Mutating a minibinder against a Clostridia phage head-tail adaptor

The target, a phage head-tail adaptor from Clostridia (possibly one domain of it): MFNDTLIKIFSSSDSASYIKSIYADFQPYSKSIVFEDGFQIDITNRLFCDTDISITKDTFIEIENEKYKVMDIKKWDEHYEIYLYKLKRQV

The starting binder, 67 residues long: NRRELYLFFLALVKRAYREGKSEKEASETVVEIIKKEGGKSEEEAKKLFRILWIRVEVEYLEEELNQ

Predicted starting complex, target first:
Amino acid sequence: MFNDTLIKIFSSSDSASYIKSIYADFQPYSKSIVFEDGFQIDITNRLFCDTDISITKDTFIEIENEKYKVMDIKKWDEHYEIYLYKLKRQV
Amino acid sequence: NRRELYLFFLALVKRAYREGKSEKEASETVVEIIKKEGGKSEEEAKKLFRILWIRVEVEYLEEELNQ
């Protein structure tokens, strides 16, 4: 785990200020979810970080001026593995 | 048929979301409907509900950002 990327943790998509910033391991990933009506969700990144209770499935994360929605969190003994959805529109 | 049930369950989740229900509150109702009308086990119904909830969150979030 190489925590070389600064991330900003937000409690909502429209919050003007972040709760905190930490260093995490930001990696590419590839998974698509295609629904029966053709709607598609692409997951292009995952994040590894030390366990941090401020990160939940309702959390948004900003990395390199891009915002991501937390889609899933896999909790290991001393770290999280987090799957990220990149918001198509960045404000 | 299966697609019609999918669209029905999706509509229920969208309504719960638009009403401001939390995922937990919506789950308490919608999972039971999926079990009954979809012929699903509780575990299968919870999995389907979770993925539909995520789909609705993403859809409405992108709508909000487009304003």
């Amino acid at each position: 785990m190489f925590n070389d990327t600064l991330i900003k943790i937000f409690s909502s998509s429209d919050s003007a200020s972040y709760i905190k910033s930490i260093y995490a391991d930001f990696q590419p990933y590839s998974k698509s979810i295609v629904f029966e009506d053709g709607f598609q969700i692409d997951i292009t990144n995952r994040l590894f970080c030390d366990t941090d209770i401020s990160i939940t499935k309702d959390t948004f994360i900003e990395i390199e001026n891009e915002k991501y929605k937390v889609m899933d969190i896999k909790k290991w003994d001393e770290h999280y593995e987090i799957y990220l959805y990149k918001l198509k529109r960045q404000v | 048929n299966r697609r019609e049930l999918y669209l029905f369950f999706l509509a229920l989740v969208k309504r719960a979301y638009r009403e401001g229900k939390s995922e937990k509150e919506a789950s308490e109702t919608v999972v039971e409907i999926i079990k009954k009308e979809g012929g699903k086990s509780e575990e299968e119904a919870k999995k389907l509900f979770r993925i539909l909830w995520i789909r609705v969150e993403v859809e409405y979030l992108e709508e909000e950002l487009n304003q």

The site has hydrophobic strand residues, including target Ile33, Phe35, Phe39, Ile41, Met71 and Tyr85, flanked by loops carrying Glu36 and Asp37, and Leu87 to Arg89. The binder lays helix 3 across it, while helix 1 meets the acidic loop. All structures and binding outcomes here are computed, not measured. Each variant is made from the baseline, meaning the best design so far, and mutations are always in the binder.

1. With asparagine in place of both Arg55 and Glu64, predicted binding is reduced. Arg55, on helix 3, lies against target Phe35 and Phe39 and forms a salt bridge with Asp37, whereas Asn55 keeps only Phe35. Position 64 has no stable contact either way, so the arginine is the likelier cause.

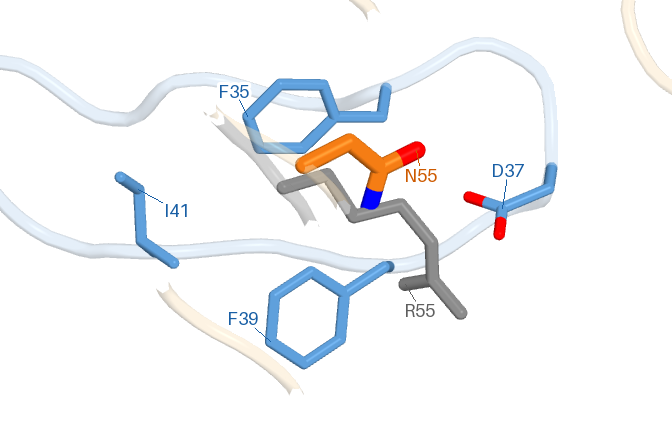
Asparagine (orange) in place of Arg55 (gray), with target Phe35, Asp37, Phe39 and Ile41 in blue. In every panel, a dashed line is a polar contact in that particular model; some don't hold up in repeat predictions, and the text doesn't count them.

2. Asparagine in place of Arg55, now with aspartate in place of Gln67, gives a large predicted loss. No reliable bound arrangement emerges, so the new contacts cannot be read. Gln67 has no lasting contact to lose, although the added charge may compound the removal of Arg55.

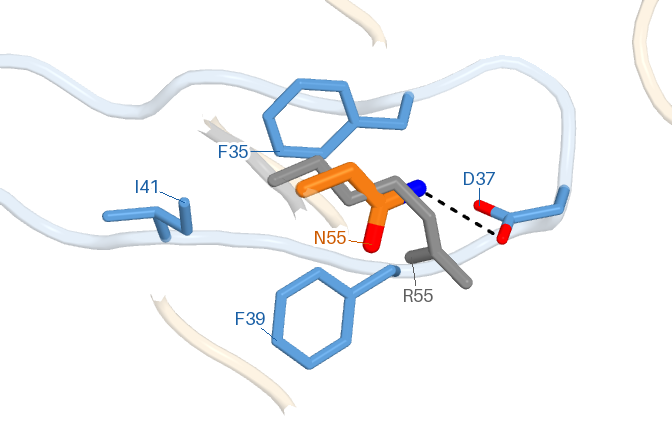
Asparagine in place of Arg55, beside target Phe35, Asp37 and Phe39.

3. Asparagine in place of Ile51 and alanine in place of Val58 are together predicted to be damaging. Ile51 rests on target Ile33 and Phe35, but Asn51 only grazes Phe35. Val58 sits among target Phe39, Ile41, Met71 and Tyr85, of which alanine reaches just Ile41. Both mutations give up hydrophobic packing, and either could be responsible.

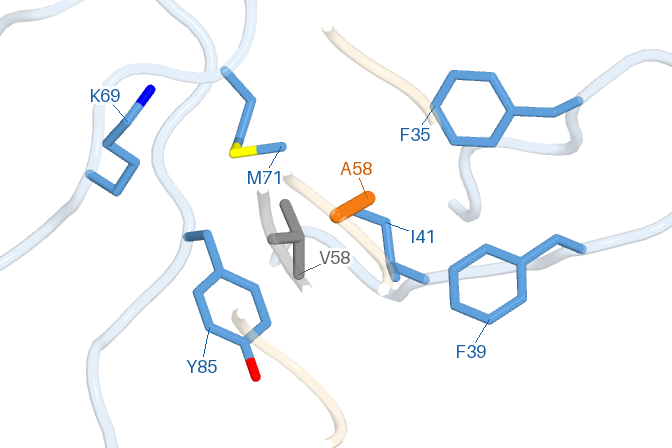
Alanine in place of Val58, among target Phe39, Ile41, Met71 and Tyr85.

4. Phenylalanine in place of Glu62 reduces predicted binding. The glutamate lies against target Tyr85 and Lys88, hydrogen bonding to the tyrosine and the lysine's backbone. A phenyl ring can make neither bond and finds no stable contact of its own, which probably explains the loss.

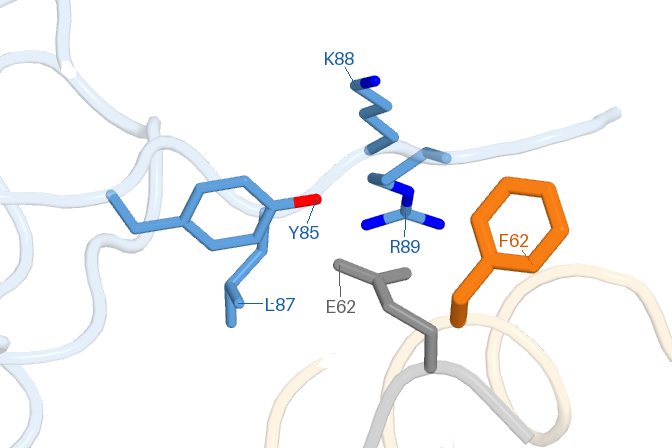
Phenylalanine in place of Glu62, near target Tyr85 and Lys88.

5. Leucine in place of Glu57 leaves predicted binding essentially unchanged. Glu57 forms a salt bridge with target Lys69 but also sits near the negative target Asp58, while leucine merely brushes Lys69. Removing an attraction and a repulsion together may cancel out.

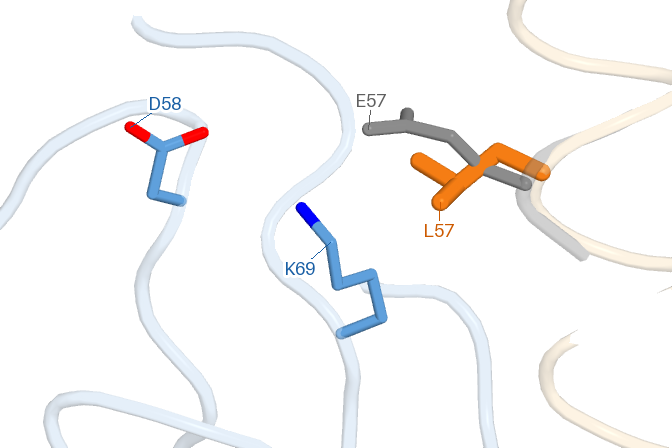
Leucine in place of Glu57, with target Asp58 and Lys69.

6. Methionine in place of Ile54 plus tryptophan in place of Val58 brings a predicted loss. Position 54 shifts from target Met71 to Phe35, and position 58 trades target Phe39 for Lys69. Binder Tyr6 loses its contact with target Phe35 and its hydrogen bond to Asp37, and binder Glu23 loses a salt bridge to target Lys57. The added bulk may disturb how the binder sits.

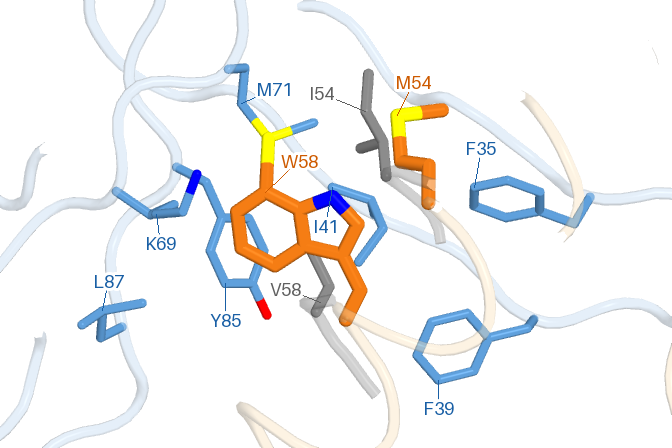
Tryptophan in place of Val58 and methionine in place of Ile54, with target Phe35, Ile41, Lys69, Met71 and Tyr85.

7. Tryptophan in place of Leu65, near the end of helix 3, is predicted to be tolerated, without a gain. It keeps leucine's contacts with target Leu87 and Arg89 and adds Lys67. However, binder Tyr6 and Ile51 slip off target Phe35 and Ile33 respectively, possibly offsetting the addition.

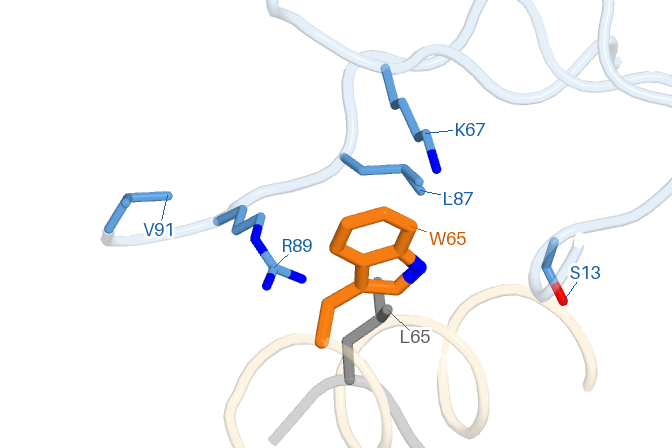
Tryptophan in place of Leu65, beside target Lys67, Leu87 and Arg89.

8. With leucine in place of Ile51 and tyrosine in place of Leu65, predicted binding is improved. The contacts do not explain why. Tyr65 meets the same target Leu87 and Arg89 as leucine, and Leu51 touches target Ile33 and Phe35 more lightly than isoleucine. Neither mutation can be credited alone, and both enter the baseline.

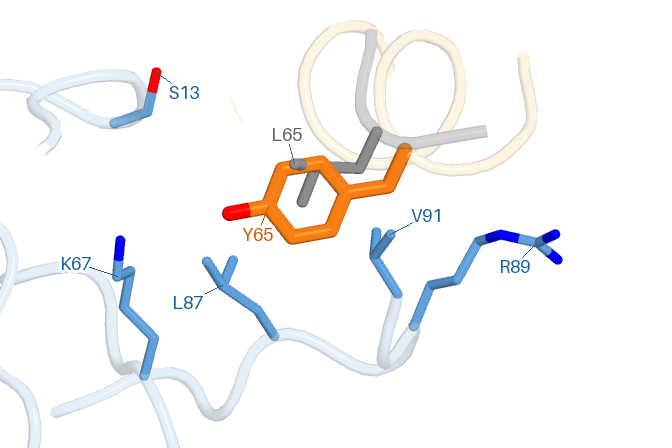
Tyrosine in place of Leu65, beside target Leu87 and Arg89.

9. Asparagine in place of Leu7 and alanine in place of Leu61 yield a predicted gain. Position 7, on helix 1, gives up only a faint contact with target Asp37. Leu61 lies against target Phe60 and Lys69, whereas Ala61 keeps Phe60 and hydrogen bonds through its backbone to target Ser13. Binder Glu64 also bonds to that serine, although binder Arg50 loses its bond to the target Met71 backbone. The smaller side chain may let this end of helix 3 settle closer, but its effect is not isolated. Both mutations are carried forward.

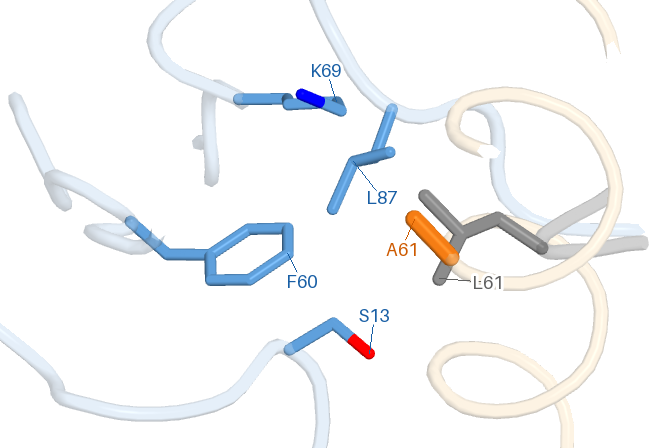
Alanine in place of Leu61, with target Ser13, Phe60 and Lys69.

10. Histidine in place of Tyr6 is predicted to be advantageous. In the baseline, Tyr6 contacts target Glu36 and Asp37, and histidine reaches Phe35 as well. Binder Leu51 now settles on target Ile33 and Phe35, and binder Leu52 also meets Phe35. The smaller ring seems to let helices 1 and 3 close around that phenylalanine. His6 joins the baseline.

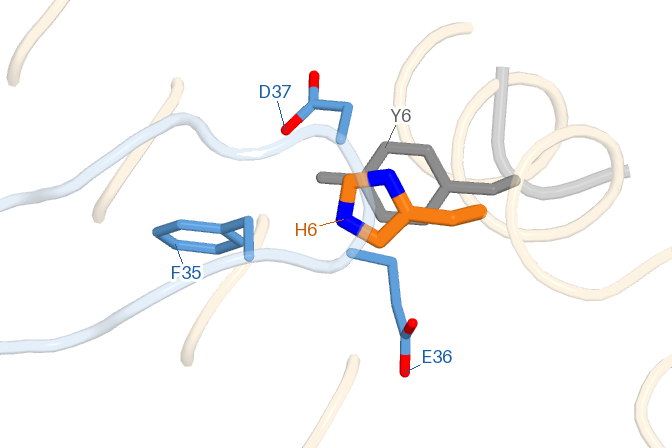
Histidine in place of Tyr6, against target Phe35, Glu36 and Asp37.

11. Lysine in place of Arg55 with tyrosine in place of Asn66 sharply reduces predicted binding. The complex is too uncertain to show new contacts. Lysine keeps the charge but lacks arginine's flat guanidinium group, which may suit target Phe35, Phe39 and Asp37. Asn66 hydrogen bonds to the backbone of target Lys88 and Gln90 in the baseline, so either mutation could be costly.

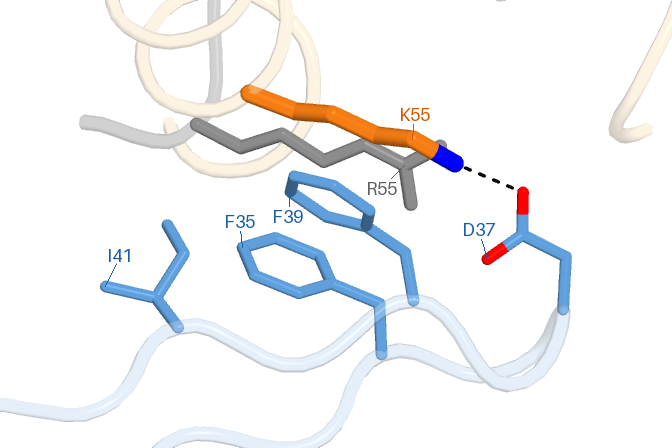
Lysine in place of Arg55, with target Phe35, Asp37 and Phe39.

12. Glutamate in place of Lys24 and alanine in place of Glu64 leave predicted binding about the same. Position 24, on helix 2, has no stable contact before or after. Glu64 bonds to target Ser13 but lies near the like-charged Asp14, whereas alanine simply rests against Asp14, plausibly an even trade.

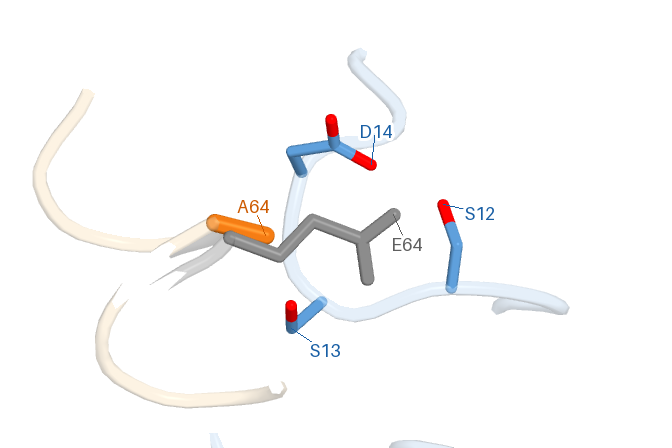
Alanine in place of Glu64, near target Ser13 and Asp14.

13. Phenylalanine in place of Glu59 and methionine in place of Glu62 are predicted to be tolerated, with no net change. Position 59 loses only a glancing contact with target Phe39. Met62 gives up glutamate's hydrogen bonds but stays against target Tyr85, Leu87 and Lys88. That packing may be enough, though a new salt bridge from binder Arg2 to target Glu36 could be compensating.

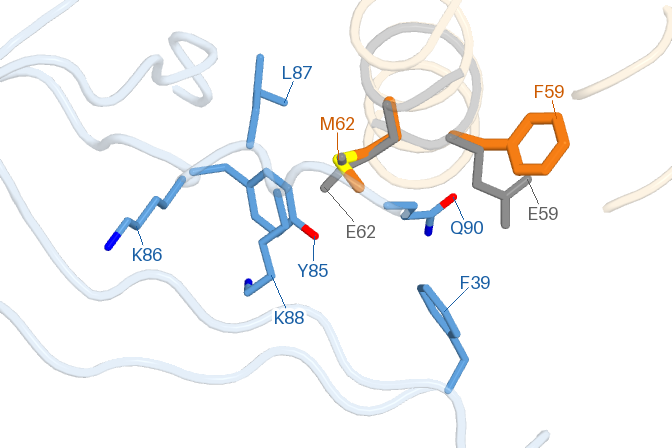
Methionine in place of Glu62 and phenylalanine in place of Glu59, with target Phe39, Tyr85, Leu87 and Lys88.

14. Glutamate in place of both Leu51 and Tyr65 causes a large predicted loss. Glu51 still meets target Ile33 and Phe35, but puts a charge on a hydrophobic patch. In this baseline, Tyr65 spreads across target Ser13, Lys67 and Leu87 to Arg89, with hydrogen bonds to Ser13 and Arg89. Glu65 offers only a salt bridge to Lys67, and binder Ala61 and Asn66 lose hydrogen bonds too. Both mutations plausibly contribute.

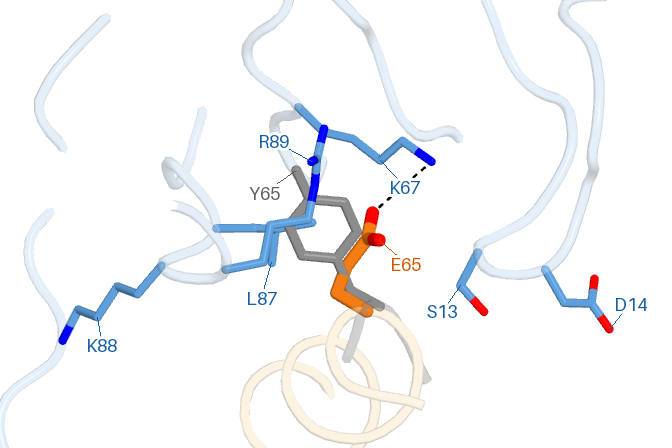
Glutamate in place of Tyr65, among target Ser13, Lys67, Leu87 and Arg89.

15. With proline in place of Glu23 and leucine in place of Tyr65, predicted binding is effectively unchanged. Position 23 loses just a marginal contact with target Lys57. Leu65 lacks the hydrogen bonds of Tyr65 but still covers target Ser13, Leu87 and Arg89, suggesting that packing is the main job here.

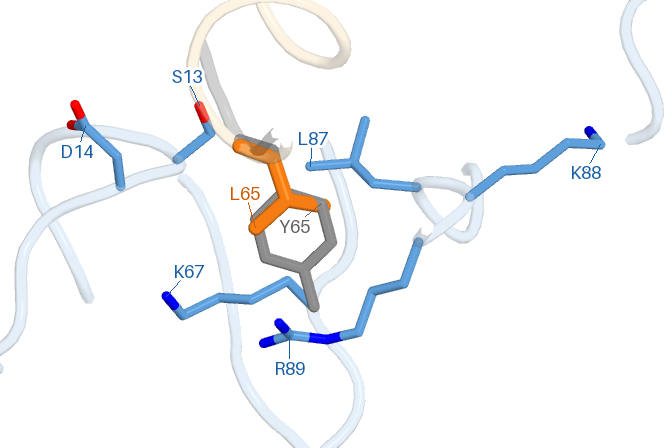
Leucine in place of Tyr65, with target Ser13, Leu87 and Arg89.

16. Aspartate in place of Glu62 is predicted to be neutral. The shorter acid no longer packs against target Leu87 or Lys88, yet keeps the hydrogen bonds to Tyr85 and the Lys88 backbone. Glutamate, methionine and aspartate all stay against target Tyr85 and phenylalanine does not, so that contact may be what counts.

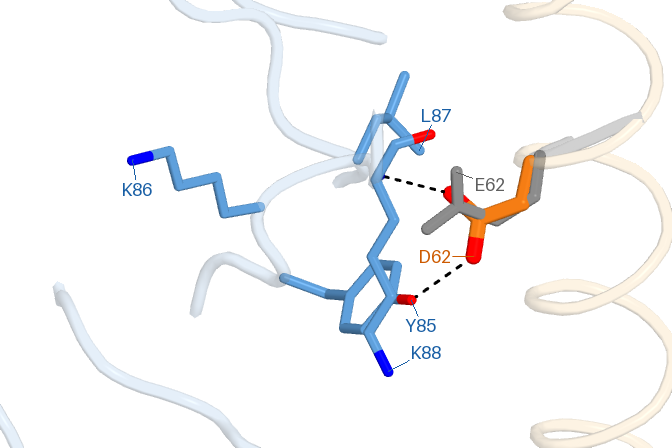
Aspartate in place of Glu62, beside target Tyr85, Leu87 and Lys88.

17. Alanine in place of Glu64, this time alone, produces no appreciable predicted change. Again the hydrogen bond to target Ser13 goes, and contact with target Asp14 replaces a like-charge approach. This supports the even trade inferred in variant 12.

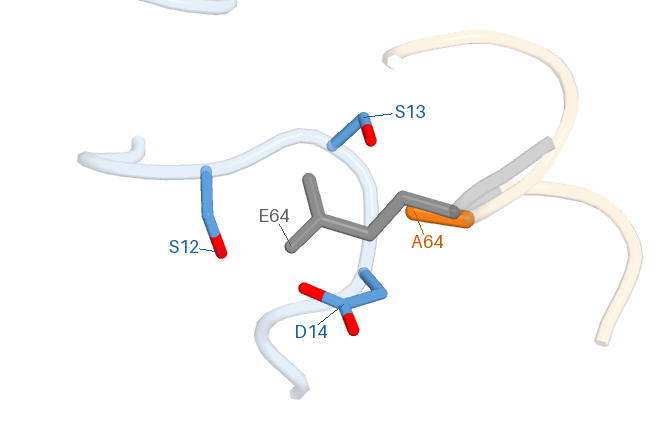
Alanine in place of Glu64, with target Ser12, Ser13 and Asp14.

18. Leucine in place of Arg55 is predicted to be severely damaging. Leucine still lies against target Phe35 and Phe39, but cannot form the salt bridge to Asp37. Binder His6 and Leu52 also come off target Phe35, and binder Leu51 off target Ile33. This single mutation shows that hydrophobic contact is not enough in the model, and the salt bridge probably holds the neighboring packing in place.

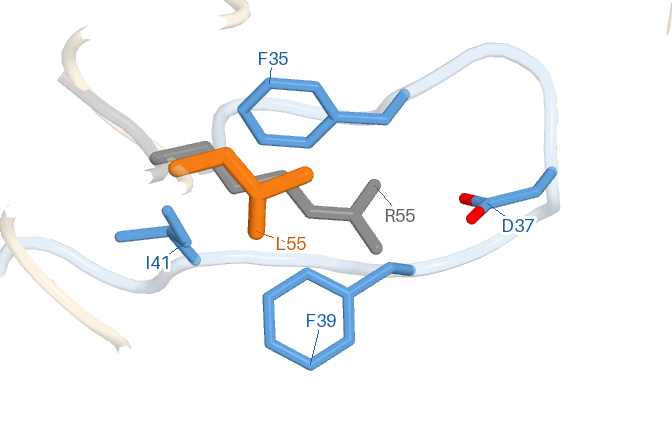
Leucine in place of Arg55, against target Phe35, Asp37 and Phe39.

19. Leucine in place of Arg3 leaves predicted binding about level. Arg3, on helix 1, touches target Asp37 and hydrogen bonds to its backbone, while leucine rests on target Glu36 and Asp37. Although it faces an acidic loop, this arginine's charge appears dispensable.

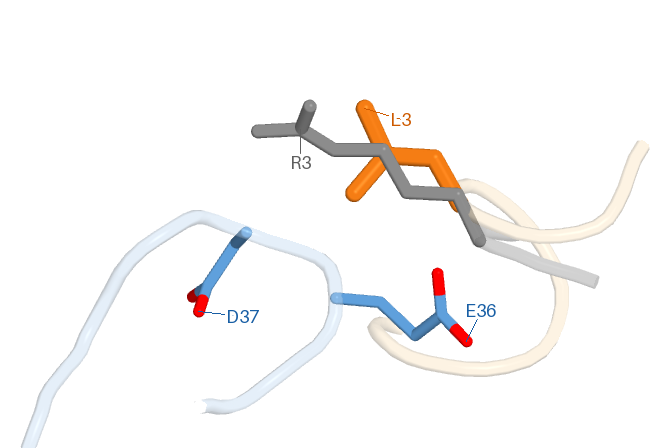
Leucine in place of Arg3, near target Glu36 and Asp37.

The best design overall is variant 10, which carries His6, Asn7, Leu51, Ala61 and Tyr65, and its predicted binding is greatly improved over the start.

Its sequence: NRRELHNFFLALVKRAYREGKSEKEASETVVEIIKKEGGKSEEEAKKLFRLLWIRVEVEYAEEEYNQ

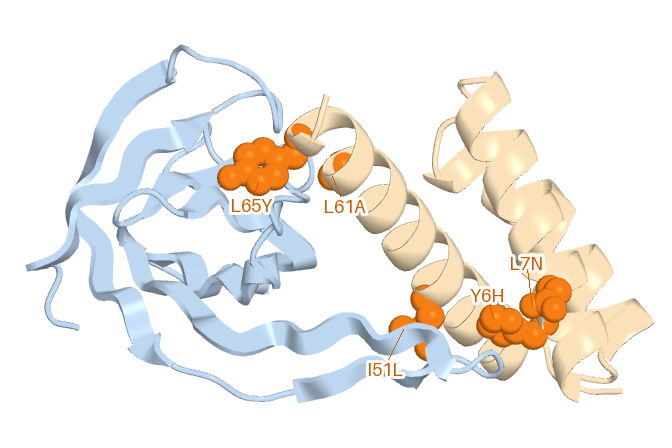
The final complex, with the target in pale blue, the binder in pale orange and side chains that differ from the start as orange spheres.

Above all, the predictions favor arginine at binder position 55, where it both lies against target Phe35 and Phe39 and pairs with Asp37. Around it they favor histidine over tyrosine at 6, and medium-sized aliphatic residues at 51, 54 and 58 for the hydrophobic strands. Further along helix 3, they favor alanine at 61 (tested only together with Asn7), a residue at 62 that stays against target Tyr85, and an aromatic residue or leucine at 65 to cover target Leu87 and Arg89. Binder Asn66 adds hydrogen bonds to that loop's backbone, while positions 3, 57 and 64 look permissive.

The predictions argue against replacing binder Arg55 or putting phenylalanine at 62. On the less direct evidence of paired mutations, they also disfavor a polar or charged residue at 51, a much smaller or larger one at 58, and an acid at 65.